# A nanobody interface with the SaV-like target

The starting design was a 122-residue nanobody (VHH) directed at a largely helical site on the SaV-like target. All structures and binding outcomes reported here were computed by a model, and none was measured.

Target sequence: MSGGHFNYKQIVLLDMADDIGSAIFNNDSTEKDMFGDNIGNRYSPETIAEFEKAVKALKLAYVYAQRIDWLLSGDDGEDSFHKRLQAQLGELK

Starting nanobody: QVQLQESGGGSVQAGGSLKLSCAASGRTDDIYLMGWFRQAPGQDREFVATITLLGRTYYADSVKGRFTISRDNAKNTGYLQMNSLKPEDTAVYYCAAGGLFLDIPGLKYDYWGQGTQVTVSS

Folding the sequences together gives this model.
């Protein structure tokens, strides 16, 4: 069961969050890509902390977009929308 | 609640291959991350690999190029293909799973299996 109101574009938010998460994971890696460049960017801890905030923000945006998509598509009613939204927001703790 | 069941462990000679499976049951629609960790006797548990719902993969440096993580979302099952096994890969391997807001590749996964032994003889 899925929505479709946004043509599923909200998944891009999660994909961007995954992509930034990969950059965080690889930041200190010494591995080289096929061109001989480090895959790790070696950003400072302060910069990485901002990346972590961005991942949270994108995932939060995805949760709201997904819940609203289901509501606007008729796949949820208002009661189940609020219940599911609060459950997912509670996971941020 | 999510329950995780590992299978596929065993003994193999160095250079061999094994494929681990992790079947999830229960409230599996909450699973965003599936991962594998391992613990050798006298060592801390270490990260091996993780995969997101969208298929993005992360590997420990010690296993890159030799291990491949995958998942079948329709079956709620994760897999770890282990090739070119070395004696230092000997450990108990644990499947883990977590929700959307867990750090990648943190050790704070919500759900853990009981572990499956992998033994690589020289």
């Amino acid at each position: 069961m899925s929505g479709g109101h946004f043509n599923y574009k909200q998944i891009v938010l999660l994909d961007m969050a995954d992509d930034i998460g990969s950059a965080i994971f690889n930041n200190d890696s010494t591995e080289k890509d096929m061109f001989g460049d480090n895959i790790g960017n070696r950003y400072s801890p302060e910069t990485i902390a901002e990346f972590e905030k961005a991942v949270k923000a994108l995932k939060l945006a995805y949760v709201y977009a997904q819940r609203i998509d289901w509501l606007l598509s008729g796949d949820d009613g208002e009661d189940s929308f609020h219940k599911r939204l609060q459950a997912q927001l509670g996971e941020l703790k | 609640q999510v329950q995780l069941q590992e299978s596929g462990g065993g003994s193999v000679q160095a250079g061999g291959s094994l494929k681990l499976s992790c079947a999830a049951s229960g409230r599996t629609d909450d699973i965003y991350l599936m991962g594998w960790f391992r613990q050798a006797p006298g060592q801390d548990r270490e990260f091996v690999a993780t995969i997101t719902l969208l298929g993005r993969t992360y590997y420990a440096d010690s296993v890159k190029g030799r291990f491949t993580i995958s998942r079948d979302n329709a079956k709620n099952t994760g897999y770890l293909q282990m090739n070119s096994l070395k004696p230092e890969d000997t450990a108990v391997y644990y499947c883990a799973a977590g929700g959307l807001f867990l750090d990648i590749p943190g050790l704070k996964y919500d759900y853990w299996g009981q572990g499956t032994q992998v033994t690589v003889s020289s």

Numbering is sequential along each chain and follows no antibody scheme.

In the starting model, CDR1 and CDR2 lay along the target helix running from Ile11 to Phe25, with binder Tyr32, Thr52 and Tyr58 hydrogen-bonded to target Asp18. In CDR3, Leu100 and Phe101 met a second patch around target Lys59. The framework contributed Phe47, against target Phe25, and Lys64, paired with target Glu31.

A script chose the changes, all in the binder. Each design was built on and compared with the baseline, meaning the best design up to that point.

## The contacts with target Asp19 and Phe25

In design 1, introducing Arg56Lys and Pro105Arg raised the predicted affinity. In CDR2, Arg56 had formed salt bridges with target Asp15 and Asp19; lysine kept the one to Asp19 and lay against Asp18 and Ser22. In CDR3, Arg105 rested on target Phe25, as proline had. A longer cationic side chain may suit this acidic target, but neither change was isolated. Both were carried forward as the new baseline.

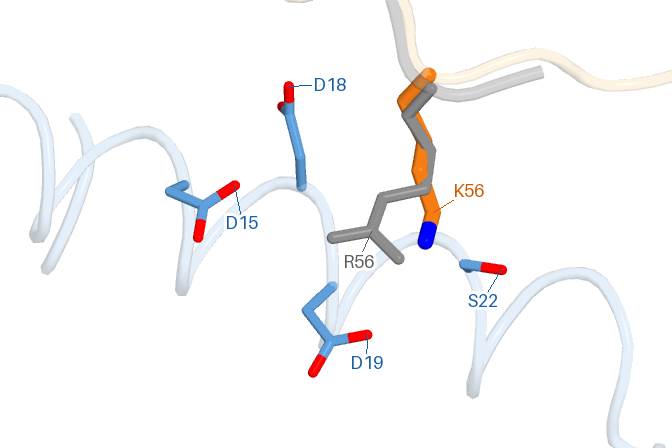
Arg56Lys beside target Asp15, Asp18, Asp19 and Ser22, with the old side chain gray, the new one orange and target residues blue. These views use one predicted model apiece and draw its polar contacts as dashes; the description keeps to bonds found in a majority of the models.

## The patch around target Lys59

For design 2, with Phe101Asn and Ile104Phe in CDR3, modelled binding was far worse. Phe101 had lain against target Lys59, Val63, Glu91 and Leu92, whereas Ile104 had no consistent partner. The variant could not be placed reliably, perhaps because a small amide cannot cover the nonpolar surface that the ring did.

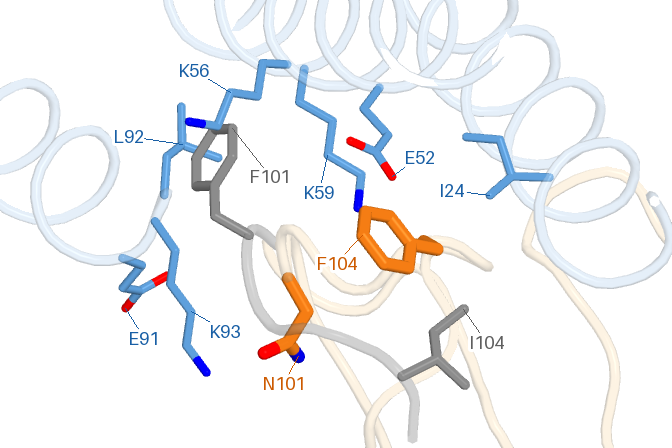
Phe101Asn and Ile104Phe with nearby target residues, including Ile24, Lys59 and Leu92.

Design 3 combined Asp30Gly with Phe101Asn, and the computed outcome was a steep decline. Glycine removed a CDR1 negative charge near target Glu91, which should ease repulsion, yet no dependable pose emerged. Suspicion therefore fell on the change shared with design 2.

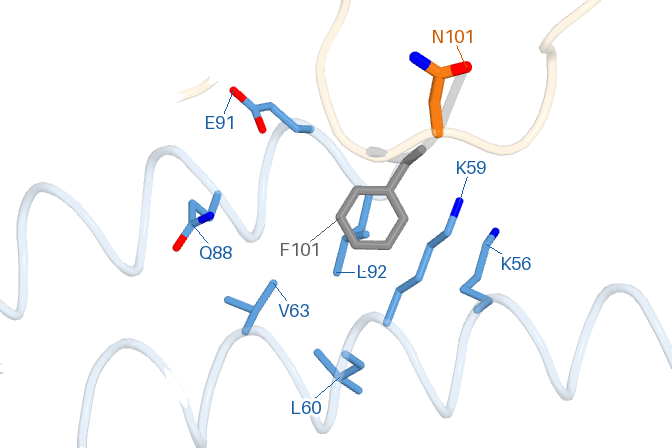
Phe101Asn among target Lys59, Leu60, Val63 and Leu92.

Tyr32Val and Leu100Tyr, in design 4, made predicted binding much weaker. Both original residues had touched target Leu14; Tyr32 also hydrogen-bonded to Asp18, and Leu100 met Lys59 through its side chain and backbone. Valine cannot supply the Asp18 bond and tyrosine may have crowded position 100, but the pose was too uncertain to tell.

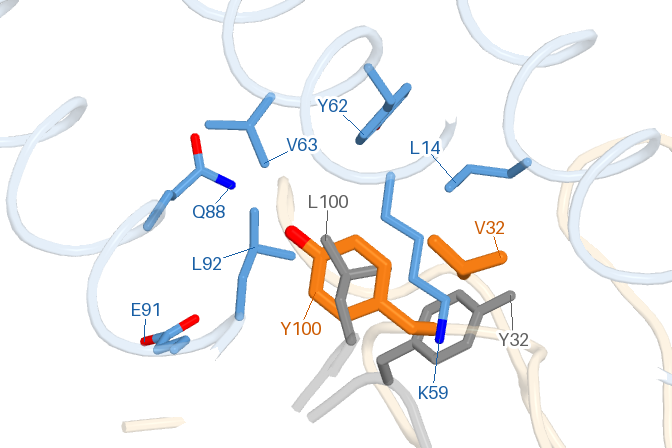
Leu100Tyr and Tyr32Val near target Leu14, Lys59 and Tyr62.

The Tyr58Ala and Phe101Met variant, design 5, was expected to bind far worse. Alanine removed a CDR2 ring that had covered target Ser22 and Phe25, while methionine kept position 101 hydrophobic but no longer flat and rigid. Losing either ring could account for the lack of a settled pose.

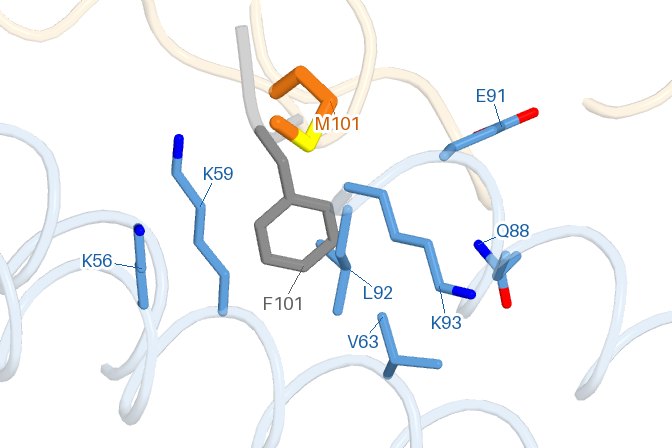
Phe101Met near target Lys59, Val63, Glu91 and Leu92.

## CDR2 along the acidic helix

Introducing Thr52Leu and Tyr59Arg in design 6 sharply lowered the predicted affinity. Binder Thr52 had sat against target Asp18 and hydrogen-bonded to it, while binder Tyr59 only grazed Phe25. Leucine would set a larger, nonpolar group beside a carboxylate, which may explain why the arrangement became uncertain.

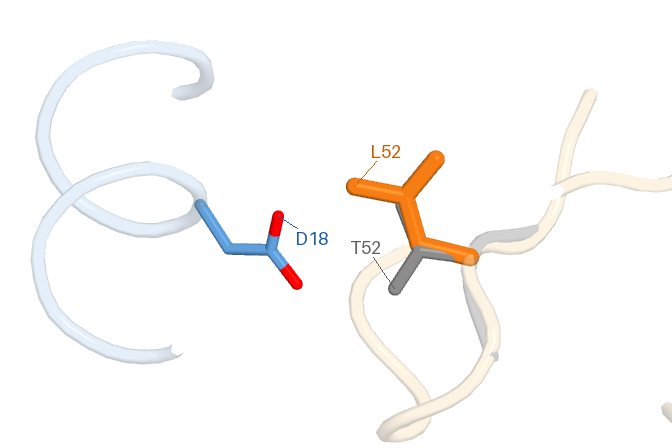
Thr52Leu beside target Asp18, with the variant overlaid on the baseline pose.

For design 7, with Lys56Ser and Tyr58Trp, the computed interface was much poorer. Serine could not maintain the salt bridge to target Asp19, and tryptophan may have been too broad for the space over Ser22 and Phe25. No reliable complex was obtained.

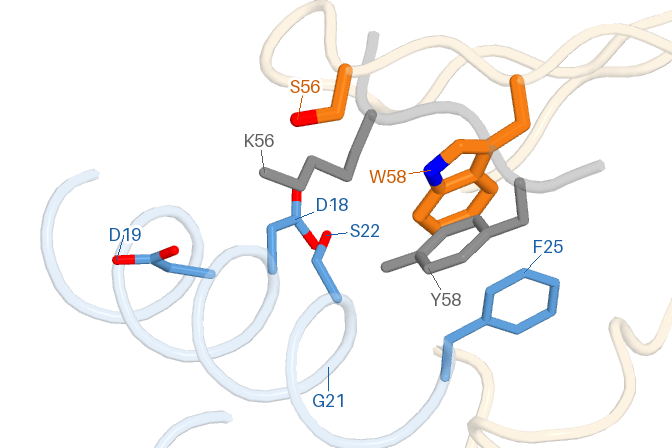
Tyr58Trp and Lys56Ser along target Asp18, Asp19, Gly21, Ser22 and Phe25.

Design 8 paired Thr52His with Tyr59Gln, and predicted binding fell steeply, again without a clear pose. Histidine can form hydrogen bonds, so polarity alone seemed insufficient to replace the compact threonine at target Asp18. However, binder Tyr59 had again been replaced too.

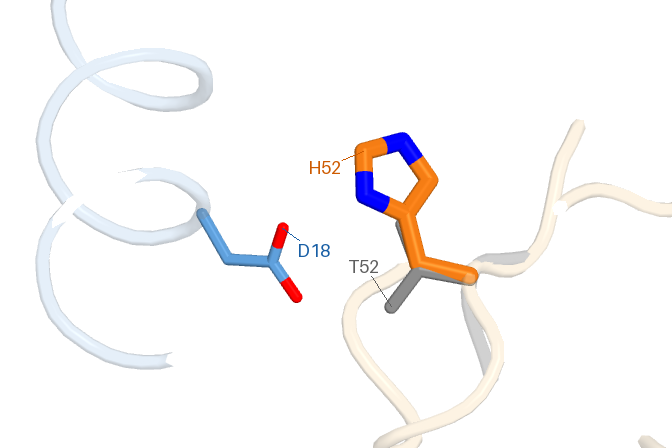
Thr52His beside target Asp18, with the variant superposed on the baseline pose.

Thr52Tyr and Arg105Trp, in design 9, made modelled binding weaker. Tyr52 retained the hydrogen bond to target Asp18, but the nanobody shifted, and Trp105 met Ile24 where arginine had met Phe25. Binder Tyr32 switched from target Asp18 to Asp15, and Leu53 reached Ile11, while Phe47 left Phe25 and Leu54 left Leu14. The larger rings apparently fitted only at the expense of existing packing.

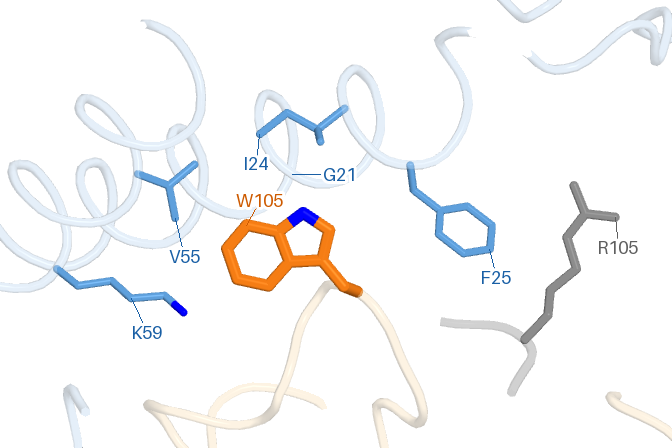
Arg105Trp near target Gly21, Ile24 and Phe25, with the baseline binder overlaid on the new pose.

## The surfaces at target Leu14 and Val63

The Asp30Tyr and Phe101Pro variant, design 10, was predicted to bind far worse and had no well-defined position. Tyrosine removed the like charge near target Glu91, but proline would constrain CDR3 and lacks the reach of phenylalanine toward Val63 and Leu92.

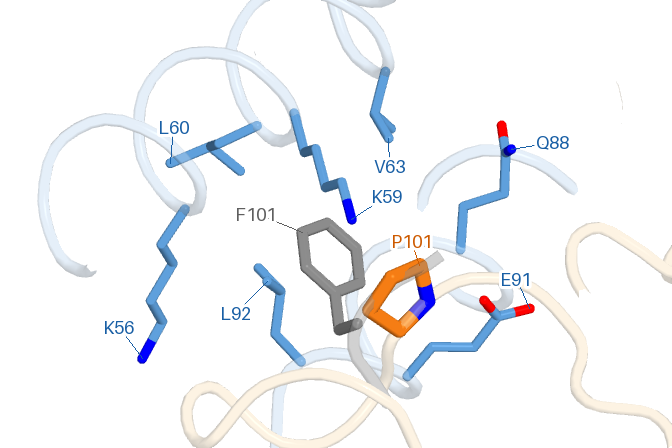
Phe101Pro near target Lys59, Val63 and Leu92, with the variant placed on the baseline pose.

In design 11, introducing Leu54Glu and Tyr59Phe greatly lowered the computed affinity. Leu54 in CDR2 had covered target Ile11, Leu14 and Asp15, so glutamate would bring a negative charge to a hydrophobic spot edged with acids. This seemed a likelier cause of the unresolved pose than losing the hydroxyl of peripheral binder Tyr59.

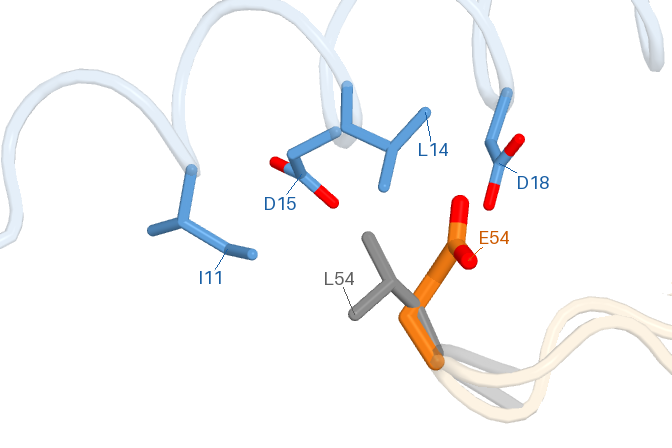
Leu54Glu near target Ile11, Leu14, Asp15 and Asp18, with the variant overlaid on the baseline pose.

For design 12, with Leu54Thr and Phe101Ile, modelled binding was far poorer. Both replacements are smaller and branch close to the backbone, so they may have underfilled the surfaces at target Leu14 and Val63. The pose was too doubtful to assign new contacts.

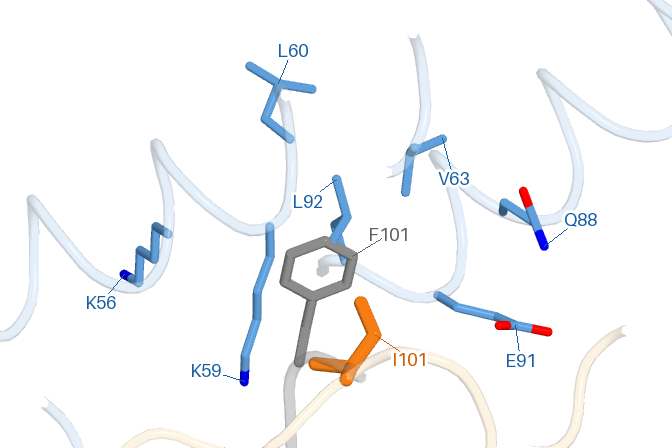
Phe101Ile among target Lys59, Leu60, Val63 and Leu92.

Design 13 carried Leu54Ser and Tyr58Asp, and the predicted outcome was a decline, with no trustworthy pose. Small polar groups replaced side chains that had covered target Leu14 and Phe25, presumably sacrificing packing. The contacts did not explain why the loss was milder than in design 12.

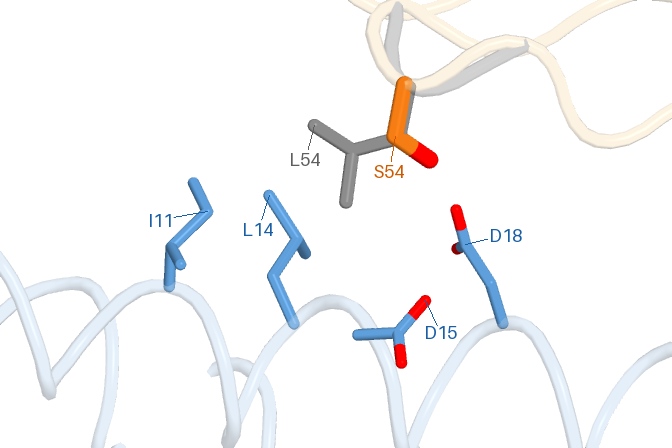
Leu54Ser near target Ile11, Leu14, Asp15 and Asp18, with the variant superposed on the baseline pose.

## Around target Asp18, Phe25 and Glu91

Thr52Lys and Arg105Leu, in design 14, made computed binding much weaker and left the pose undetermined. Lysine complements target Asp18 in charge but, like every replacement tried at position 52, is larger than threonine and may not have fitted the baseline arrangement. Leucine also removed the positive charge beside target Phe25.

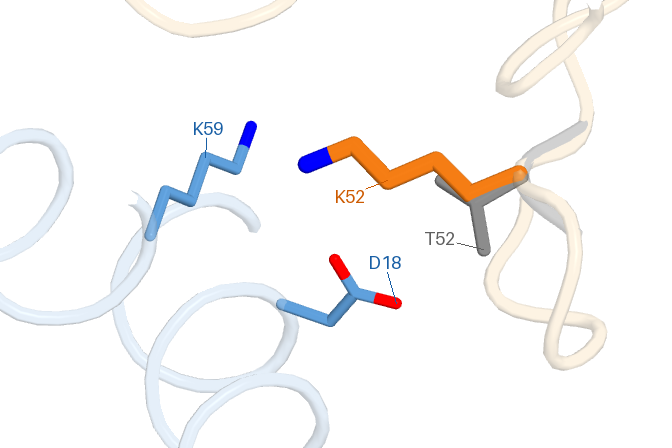
Thr52Lys near target Asp18 and Lys59, with the variant placed on the baseline pose.

The Tyr32Glu and Gly99Thr variant, design 15, was expected to bind far worse. Glutamate replaced a hydrogen-bond donor to target Asp18 with a like charge, and threonine added bulk where the CDR3 glycine had just brushed Glu91. Either could have prevented a consistent placement.

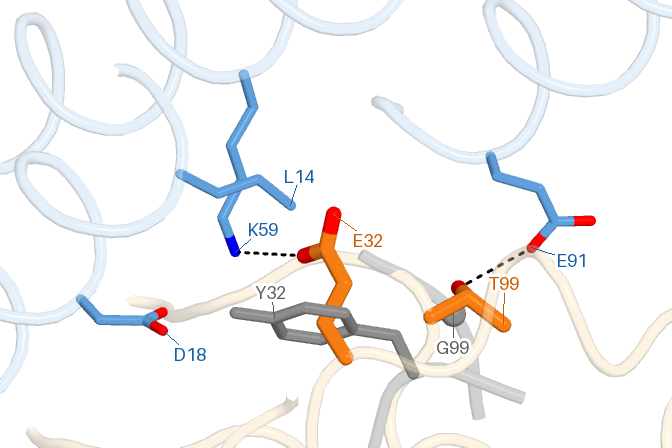
Tyr32Glu and Gly99Thr near target Leu14, Asp18, Lys59 and Glu91.

In design 16, introducing Tyr58Phe and Gly106Ser greatly raised the predicted affinity. Phe58 gave up the hydrogen bond to the target Asp18 backbone, kept contact with Ser22 and Phe25, and added Gly21. Elsewhere, binder Tyr32 gained contact with target Lys59, and Phe101 with Leu60. The ring may have seated more closely without its hydroxyl. Ser106, like the glycine, had no lasting target contact, but could have steadied CDR3, so the credit could not be divided. This design became the baseline.

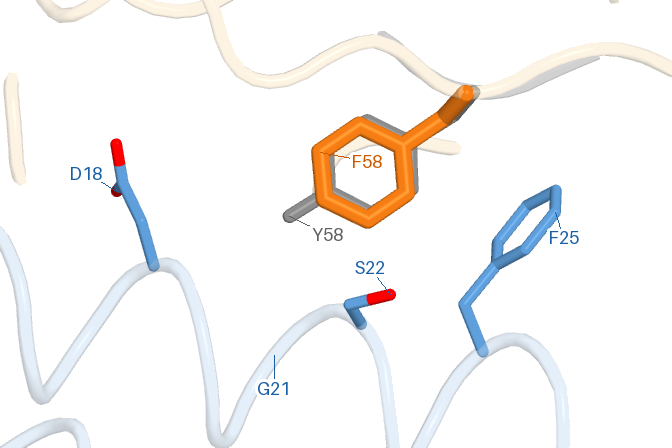
Tyr58Phe beside target Asp18, Gly21, Ser22 and Phe25.

For design 17, with Asp30Gly and Asp103Asn, modelled binding was better. Gly30 made no consistent contact but removed the like charge near target Glu91. In CDR3, Asn103 lightly touched target Glu52, where aspartate had lacked a steady partner. Reduced repulsion plausibly outweighed the loss of a backbone hydrogen bond from binder Leu100 to target Glu91. Both changes were kept, and the presence of Asp30Gly here further implicated Phe101Asn in design 3.

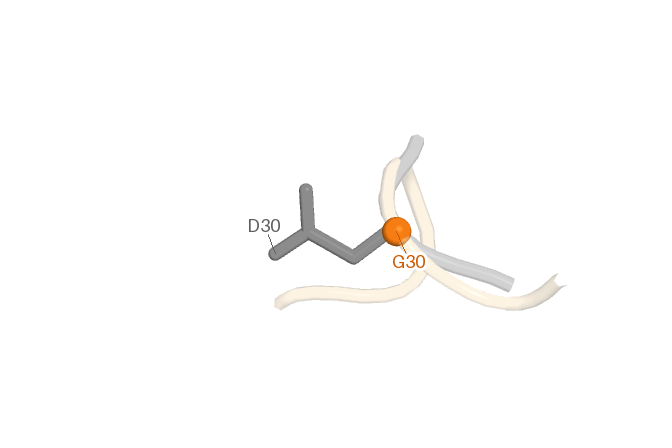
Close-up of Asp30Gly, with no target residue near enough to be drawn.

## The complete interface

Design 17 was the best overall, with a confidently modelled interface and far better predicted binding than the start. It carried Asp30Gly, Arg56Lys, Tyr58Phe, Asp103Asn, Pro105Arg and Gly106Ser.

Final nanobody: QVQLQESGGGSVQAGGSLKLSCAASGRTDGIYLMGWFRQAPGQDREFVATITLLGKTFYADSVKGRFTISRDNAKNTGYLQMNSLKPEDTAVYYCAAGGLFLNIRSLKYDYWGQGTQVTVSS

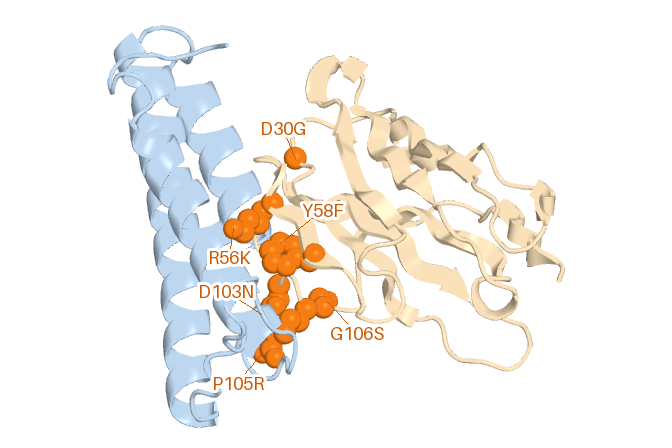
The final complex, with the target pale blue, the binder pale orange and side chains that differ from the start as orange spheres.

Because changes came in pairs, preferences at single positions remain inferences. The predictions favored phenylalanine at binder position 101, against target Lys59, Leu60, Val63, Glu91 and Leu92, and at position 58, over Gly21, Ser22 and Phe25. They favored leucine at 54 for target Ile11 and Leu14, and at 100 for Lys59. Target Asp18 was best served by hydrogen bonds from binder Tyr32 and the compact Thr52.

Around this core, the favored design placed binder Lys56 by target Asp19 and Arg105 by Glu52, Ile24 and Phe25. It also had salt bridges from binder Lys64 to target Glu31 and from Asp110 to Lys93, so negative charge was accommodated where it had a partner. The predictions argued against acidic side chains facing the target's carboxylates, extra bulk at 52, small or polar residues at 54, alanine, aspartate or tryptophan at 58, and loss of the aromatic ring at 32 or 101.